Scientist: The target is a Fis family transcriptional regulator from Burkholderia, and the binder is a nanobody.

Target sequence: MKRRHPLTKAHLLPLPAALVRQQQLRHHVALSMLLDQRAGPTQLAILLNVVEITYLLTSSAEVETVSLARFRQAEMALEACFGQLGEGSVTREFAQREAIEQILAVHDEQLLSVPSHRYLEAQERAKQLADARRSVIPDRS

Starting nanobody: QVQLVETGGGLVQPGGSLRLSCTASGFTISDYRMTWYRQAPGKQRELVAVISHDGGSTNYTDSVRGRFTISRDNTKNMVYLQMNSLKPEDTAVYYCNVRMSGSWGQGTQVTVSS

Predicted starting complex, target first:
Amino acid sequence: MKRRHPLTKAHLLPLPAALVRQQQLRHHVALSMLLDQRAGPTQLAILLNVVEITYLLTSSAEVETVSLARFRQAEMALEACFGQLGEGSVTREFAQREAIEQILAVHDEQLLSVPSHRYLEAQERAKQLADARRSVIPDRS
Amino acid sequence: QVQLVETGGGLVQPGGSLRLSCTASGFTISDYRMTWYRQAPGKQRELVAVISHDGGSTNYTDSVRGRFTISRDNTKNMVYLQMNSLKPEDTAVYYCNVRMSGSWGQGTQVTVSS
């Protein structure tokens, strides 16, 4: 088990710009592959993780930028894609394009502004629930 | 050994009903979000319904909303799919699974035919 990273004053700052650009590229490449019906397990896992982290960071903010319904729609659409993978990559048009595009756009802004410890906490929370095969996205707020 | 076994499929006429059961062994489902998928001949497996670990949250693909009901009994380690108002397009092998699992059971055949 990895030792938890202790909080430092650097963790109160946003993520370094180079890391932000790398993550944004990683997320949008995965989305491009999904929308082009070429996504495999890696791209679906990346996108589901982004949906979940975006939710966790959005739920702690004063202003709701993406509705709960949009998060639930995107999650279920990605879960549907996992059913298709037994035959290679996803071959059907993704059913919730607008929802996932909105979520990634919001996440791009979160990566630029959220203190790095908040991002790391959300990442750890999402990983814990994924390992338990649970969703971080509730039915009701 | 972890297993999911689907039962309750059969032949029904359009408009009929069936209740599918999913029995888990080798692990306890009470911690897990569970799903039903189906696969029609010549098609890819598609998601039908999802249920949260405690049963408090459910969702459905549009084509079955209002006709199908997913439920669970954590004390019996089981998940159910109540299917009403069945249509020929519901004909498929039905599978239950744990969220994002790559391991599939044999499924149960549902055939809706006049």
């Amino acid at each position: 088990m990895k030792r938890r990273h202790p909080l430092t004053k650097a963790h109160l700052l946003p993520l370094p710009a180079a890391l932000v650009r790398q993550q944004q590229l990683r997320h949008h490449v995965a989305l491009s592959m999904l929308l082009d019906q070429r996504a495999g397990p890696t791209q679906l896992a990346i996108l589901l993780n982004v949906v979940e982290i975006t939710y966790l960071l959005t739920s702690s903010a004063e202003v709701e930028t993406v509705s709960l319904a949009r998060f639930r729609q995107a999650e279920m659409a990605l879960e549907a894609c996992f059913g298709q993978l037994g035959e290679g990559s996803v071959t059907r048009e993704f059913a919730q394009r607008e929802a996932i595009e909105q979520i990634l756009a919001v996440h791009d802004e979160q990566l630029l502004s959220v203190p790095s410890h908040r991002y790391l906490e959300a990442q750890e929370r999402a990983k814990q629930l994924a390992d338990a095969r649970r969703s971080v996205i509730p039915d009701r707020s | 050994q972890v297993q999911l076994v689907e039962t309750g499929g059969g032949l029904v006429q359009p408009g009929g009903s069936l209740r599918l059961s999913c029995t888990a062994s080798g692990f306890t489902i009470s911690d897990y979000r569970m799903t039903w998928y189906r696969q029609a001949p010549g098609k890819q497996r598609e998601l039908v319904a999802v249920i949260s670990h405690d049963g408090g949250s459910t969702n459905y693909t549009d084509s079955v909303r209002g006709r199908f009901t997913i439920s669970r009994d954590n004390t019996k380690n089981m998940v159910y799919l109540q299917m009403n108002s069945l249509k020929p397009e519901d004909t498929a092998v039905y599978y239950c699974n744990v969220r994002m699992s790559g391991s599939w059971g044999q499924g149960t055949q549902v055939t809706v035919s006049s």

How does this design sit on the target?

Colleague: The structures and binding changes are all computed predictions, with nothing measured in the lab. Numbering runs sequentially along each chain, not by an antibody scheme.

The binder's Arg33 in CDR1 and Arg99 in CDR3 both form salt bridges with the target's helical Glu75 and Glu79, and Arg99 also reaches Glu52. Both arginines hydrogen bond to a neighboring target loop containing Arg133, Arg134 and Ser135. The binder's Met100 rests against target Leu48 and Phe82, while framework residues Tyr37, Gln44, Arg45, Leu47 and Trp104 line the target helix between Met76 and Gln84. This is our parent sequence until a variant outranks it.

Scientist: Quick sanity check on S57R: gain, loss, or wash?

Colleague: A predicted loss. The binder's Ser57, in CDR2, lies against Asp139 in a target loop. Arginine might seem a natural partner for aspartate, but the variant cannot be placed on the target reliably. Perhaps a long side chain fits poorly here. The parent sequence stays.

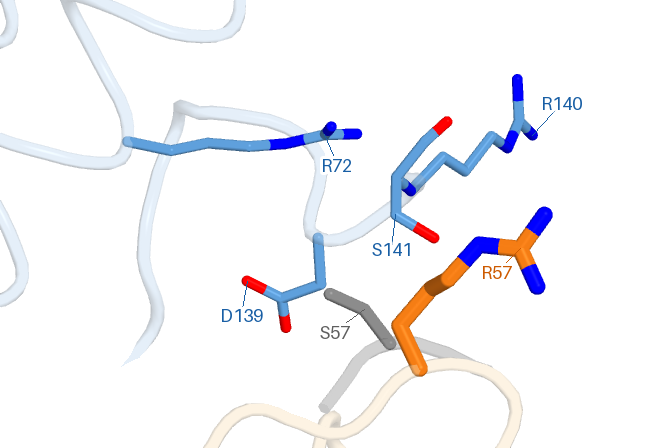
S57R, with the old side chain in gray, the new one in orange, and target Arg72, Asp139, Arg140 and Ser141 in blue. Only one of the repeated predictions is pictured each time, with dashes for its possible hydrogen bonds; only those that persist from model to model count as bonds in the text.

Scientist: Classify the effect of N59S on affinity: enhancing, neutral, or detrimental?

Colleague: Detrimental, as modelled. The binder's Asn59, also in CDR2, leans on target Met76. The shorter serine may fail to reach that methionine, though the variant's structure is too uncertain to tell. Asparagine is kept.

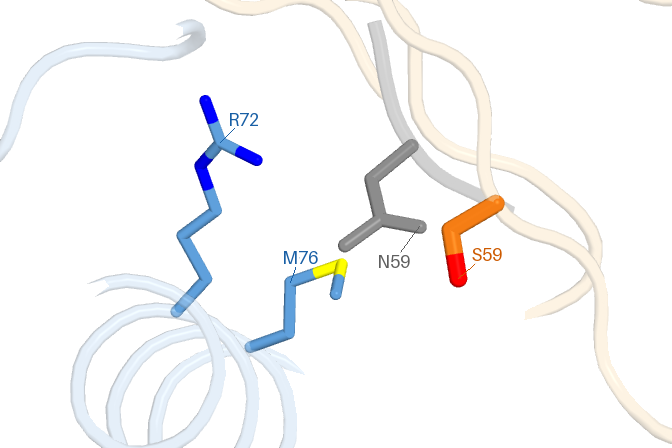
N59S beside target Arg72 and Met76.

Scientist: Is the R99Q variant going to bind the target worse?

Colleague: Yes, it is expected to. The binder's Arg99 pairs with target Glu52, Glu75 and Glu79 while lying along the adjacent loop. Glutamine can hydrogen bond, but it is shorter and uncharged, so it cannot make those salt bridges. That is the likely cost, although no dependable binding arrangement emerges. Arginine stays.

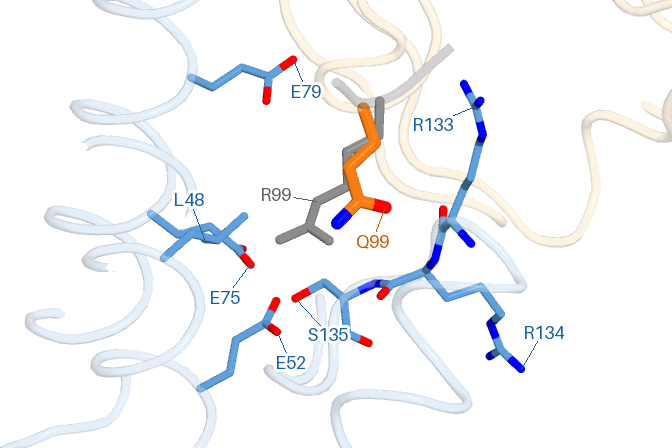
R99Q with target Glu52, Glu75, Glu79 and Arg133.

Scientist: Is this binder improved by R33Y?

Colleague: It appears not; predicted binding worsens. The binder's Arg33 bridges to target Glu75 and Glu79, and tyrosine would offer these acids a neutral ring instead of a positive charge. Where the variant sits is unclear, so that explanation is an inference. The substitution is dropped.

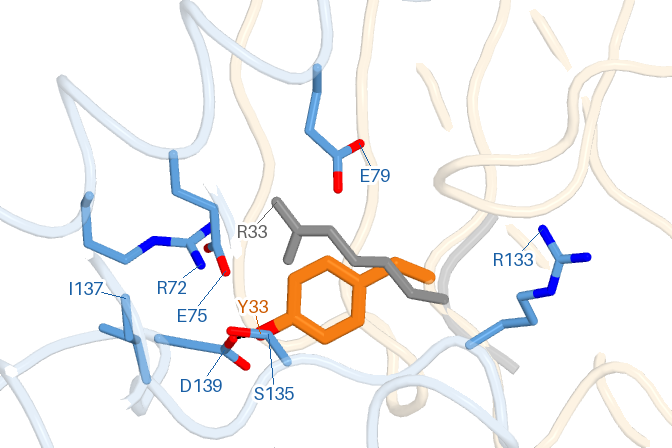
R33Y with target Glu75, Glu79, Arg133 and Ser135.

Scientist: Does the N59F variant hold on to the target more tightly?

Colleague: Seemingly not; its modelled grip loosens. Aromatic rings often sit well against methionine, yet replacing the binder's Asn59 beside target Met76 yields no trustworthy complex. With serine and phenylalanine both worse, asparagine's size and polarity may suit this spot. We still have the starting sequence.

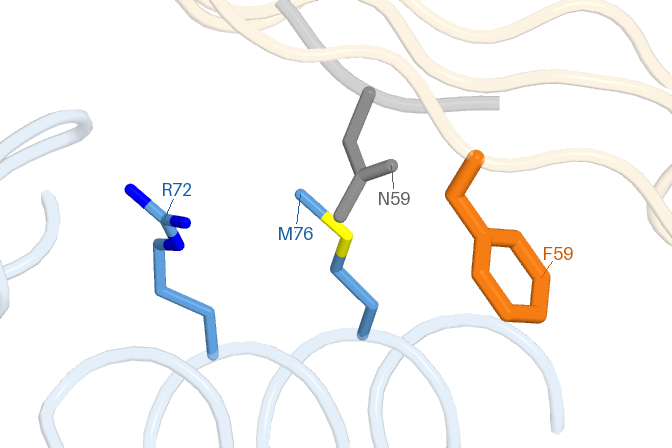
N59F next to target Arg72 and Met76.

Scientist: What about Y32K: gain, loss, or wash?

Colleague: A large predicted gain. In CDR1, the binder's Tyr32 touches target Ala132 and Arg133, whereas lysine keeps only the Arg133 contact. Elsewhere, binder Asp31 settles against target Arg134 and binder Ser52 against Asp139, and binder Arg45 trades packing for a hydrogen bond to the Gly83 backbone. The binder's Tyr37 loses its hydrogen bond to the Glu79 backbone, and its Leu47 leaves Met76.

Removing the ring may let the interface settle differently, but these contacts don't readily explain so large an effect. Y32K enters the parent sequence.

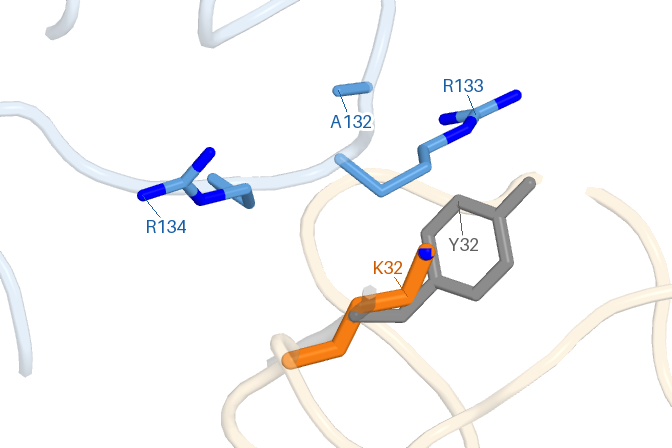
Y32K with target Ala132, Arg133 and Arg134.

Scientist: On that new parent sequence, is R99W enhancing, neutral, or detrimental?

Colleague: Strongly detrimental to computed affinity. Here the binder's Arg99 touches target Leu48 as well as bridging the glutamates. Tryptophan might suit a leucine, but it would put a bulky, uncharged ring among acids, which probably matters more. Its contacts cannot be assigned with confidence, and it is discarded.

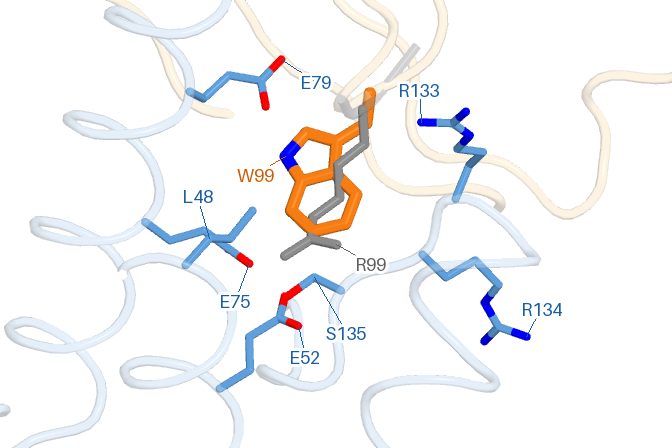
R99W with target Leu48, Glu52, Glu75 and Glu79.

Scientist: With Lys32 now in the binder, is R33Y going to bind worse?

Colleague: Yes, far worse in the prediction. The binder's Arg33 here forms salt bridges with target Glu75, Glu79 and Asp139, although it lies near the positive Arg72. Tyrosine loses those bridges, resting against target Arg134 and Ser135 and making a backbone-to-backbone hydrogen bond with Arg133.

The framework contacts lost with Y32K return, while packing by binder Asp31, Ser52 and Arg99 diminishes. Pairing with the acids seems to outweigh any repulsion from target Arg72, so arginine remains.

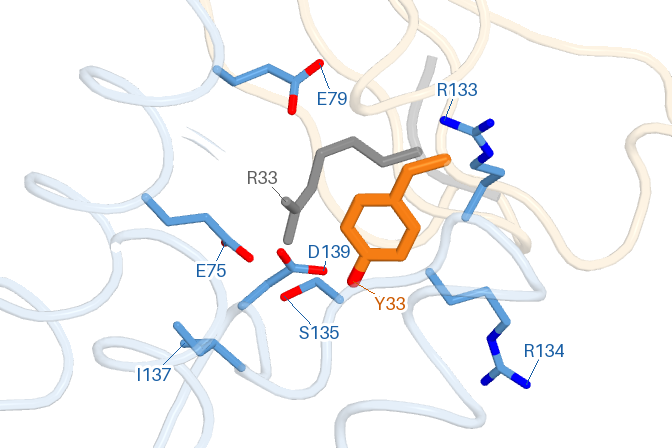
R33Y among target Glu75, Glu79, Arg134, Ser135 and Asp139.

Scientist: Is the binder improved by R99S?

Colleague: It appears not; computed binding falls sharply. Serine retains the backbone hydrogen bond to target Arg133 and hydrogen bonds to Glu79, but all the salt bridges at this position vanish. The nanobody shifts: its Tyr37 and Arg33 gain hydrogen bonds, while its Lys32 leaves target Arg133 and its Arg33 leaves Asp139. Neutral hydrogen bonds apparently cannot replace arginine's charge and reach. The parent sequence stands.

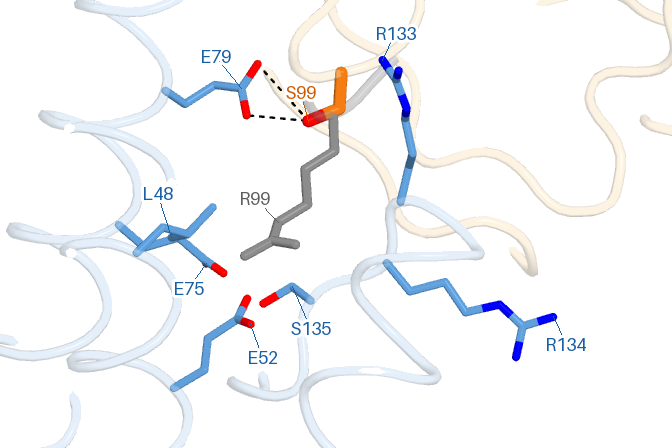
R99S with target Glu52, Glu75, Glu79 and Arg133.

Scientist: Does R99P give a tighter hold?

Colleague: Seemingly not; the expected hold is much looser, and the variant has no reliable placement. Proline removes the charge that binder Arg99 offers the target glutamates. It also constrains the backbone, which might disturb the hydrogen bond to target Arg133. It is not carried forward.

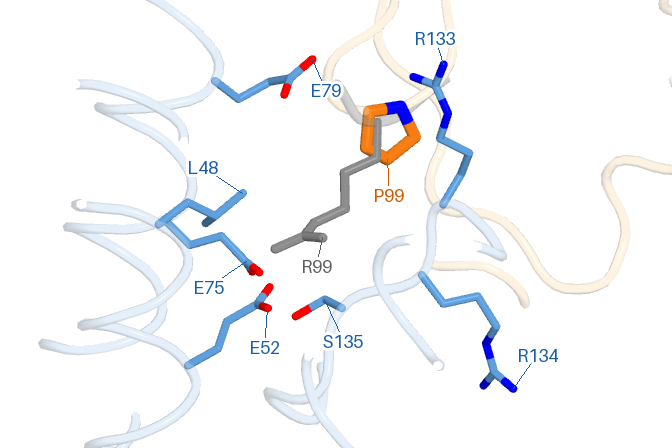
R99P with target Glu52, Glu75, Glu79 and Arg133 through Ser135.

Scientist: Quick check on V98L: gain, loss, or wash?

Colleague: A gain, as computed. The binder's Val98, in CDR3, sits against target Arg133, and the longer leucine only grazes it, so direct contact doesn't explain the improvement. The effect may be indirect. Binder Arg33 and Tyr37 regain hydrogen bonds to the backbones of target Arg133 and Glu79, respectively, although Arg33 gives up its bridge to Asp139. V98L joins Y32K in the parent sequence.

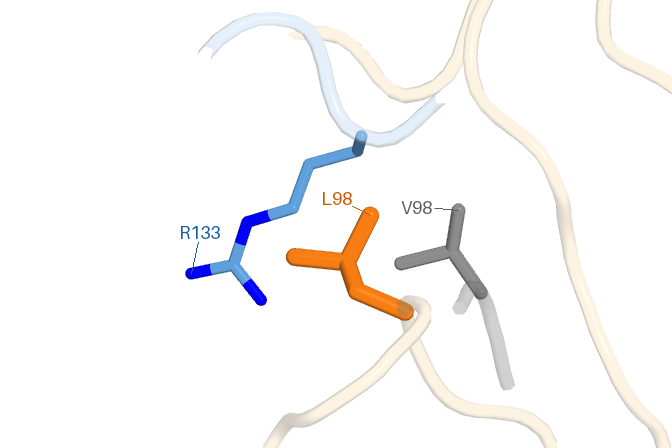
V98L beside target Arg133.

Scientist: How would you classify S57G: enhancing, neutral, or detrimental?

Colleague: Enhancing, by prediction. The binder's Ser57 rests on target Asp139, while glycine hardly reaches it, and no new contact accounts for the gain. Glycine may allow CDR2 a more comfortable backbone shape or relieve crowding, either of which would fit arginine's poor showing here. S57G is carried forward too.

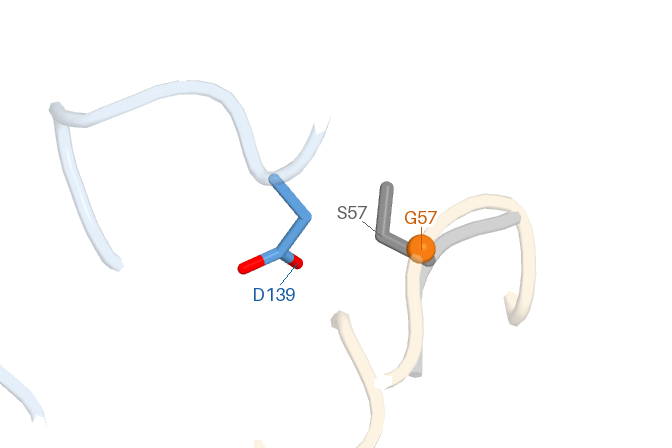
S57G next to target Asp139.

Scientist: Is the S101K variant going to bind worse?

Colleague: Yes, modelled binding is much worse. At this CDR3 position, serine and lysine alike only brush target Arg133. Binder Met100 loses contact with target Ala45, while binder Arg99 gains packing against Arg134. Another positive charge near the target's arginines could be unfavorable, but the small contact changes leave the size of the loss unexplained. Serine stays.

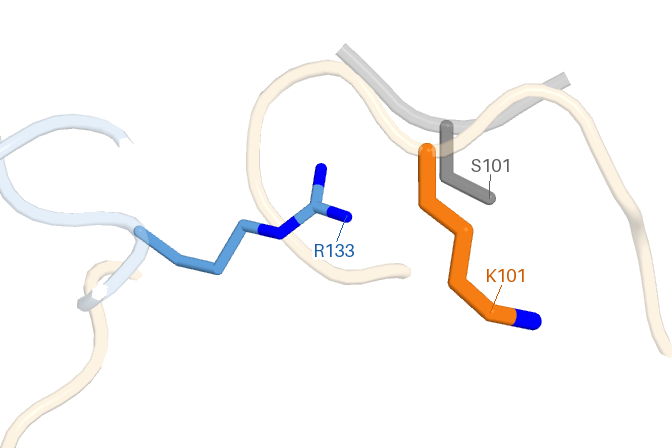
S101K near target Arg133.

Scientist: Does L98R improve the binder?

Colleague: It appears not; expected binding weakens. In the current parent sequence, Leu98 lies against target Arg133, and arginine there brings like charges together. Binder Arg99 and Met100 gain contacts with that target loop, while binder Gln44 loses its hydrogen bond to Thr91. Repulsion plausibly outweighs the additions, and leucine is retained.

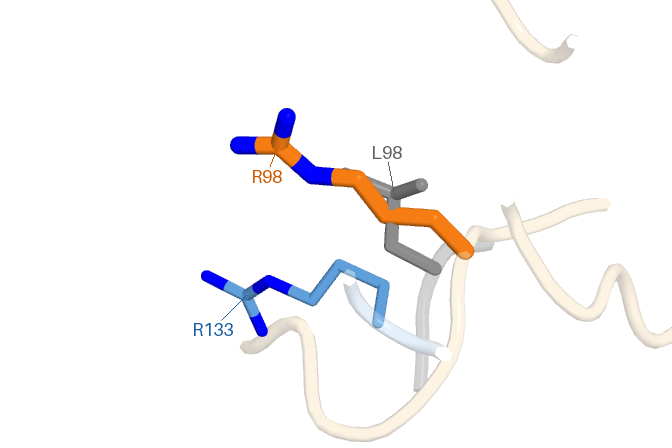
L98R with target Arg133.

Scientist: Does R99S hold on more tightly when made in this parent sequence?

Colleague: Seemingly not; its predicted grip loosens greatly. Serine again hydrogen bonds to target Glu79, but the salt bridges and the packing against Leu48 and Ser135 are gone. Binder Tyr37 and Met100 add hydrogen bonds to Glu79, apparently without making up for the missing charge. Arginine is kept.

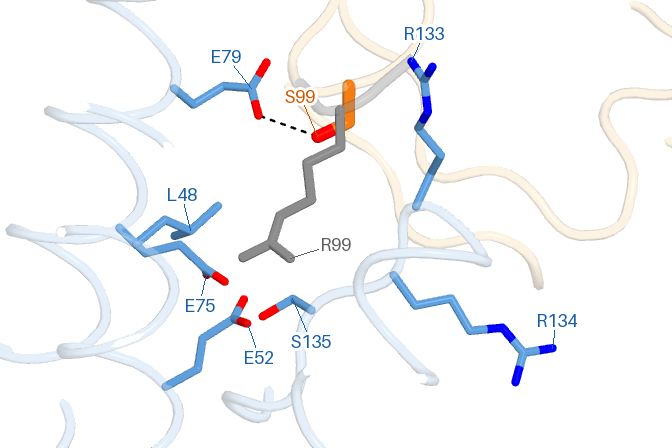
R99S with target Leu48, Glu52, Glu75, Glu79 and Ser135.

Scientist: And R33K: gain, loss, or wash?

Colleague: A wash, as modelled. Like the binder's Arg33, lysine forms salt bridges with target Glu75 and Glu79 and a backbone-to-backbone hydrogen bond with Arg133, losing only the packing against Glu79. Set beside the tyrosine variants, this suggests that positive charge matters more here than arginine's particular shape. The parent sequence is unchanged.

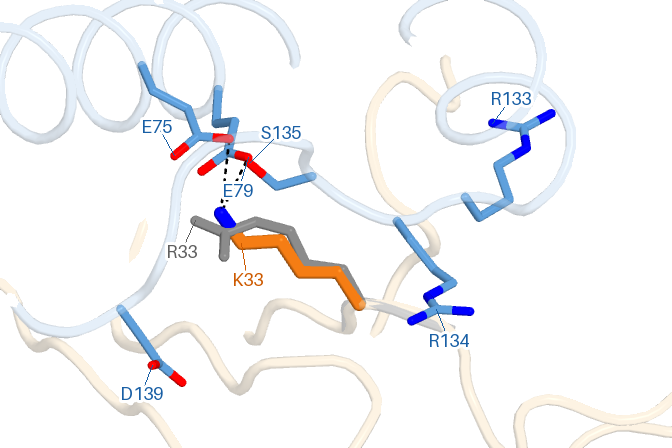
R33K with target Glu75, Glu79 and Arg133.

Scientist: Which design comes out best overall?

Colleague: The one combining Y32K, S57G and V98L. It is predicted to bind far better than the start, and its interface is modelled with confidence.

Final nanobody: QVQLVETGGGLVQPGGSLRLSCTASGFTISDKRMTWYRQAPGKQRELVAVISHDGGGTNYTDSVRGRFTISRDNTKNMVYLQMNSLKPEDTAVYYCNLRMSGSWGQGTQVTVSS

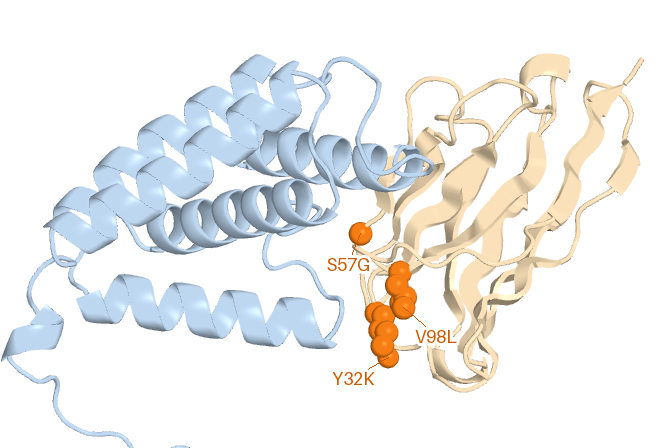
The whole final complex, with the target in pale blue, the binder in pale orange, and the substitutions Y32K, S57G and V98L as orange spheres.

Scientist: So what does this target want from a binder?

Colleague: Above all, the predictions favor long, positive side chains facing its Glu52, Glu75 and Glu79: arginine at binder position 99, and arginine or lysine at 33, with hydrogen bonds to the neighboring target loop. Around them, the best design keeps Met100 against target Ala45, Leu48 and Phe82, and its framework along the helix, though no variant tests those binder residues.

Beside target Arg133, the predictions prefer lysine to tyrosine at binder position 32, and leucine to valine at 98. In CDR2 they favor glycine at 57 and asparagine at 59. They argue against removing the charge at 33 or 99, and against adding positive side chains at 57, 98 or 101. Since lysine helps at 32 despite touching a target arginine, charge has to be judged position by position.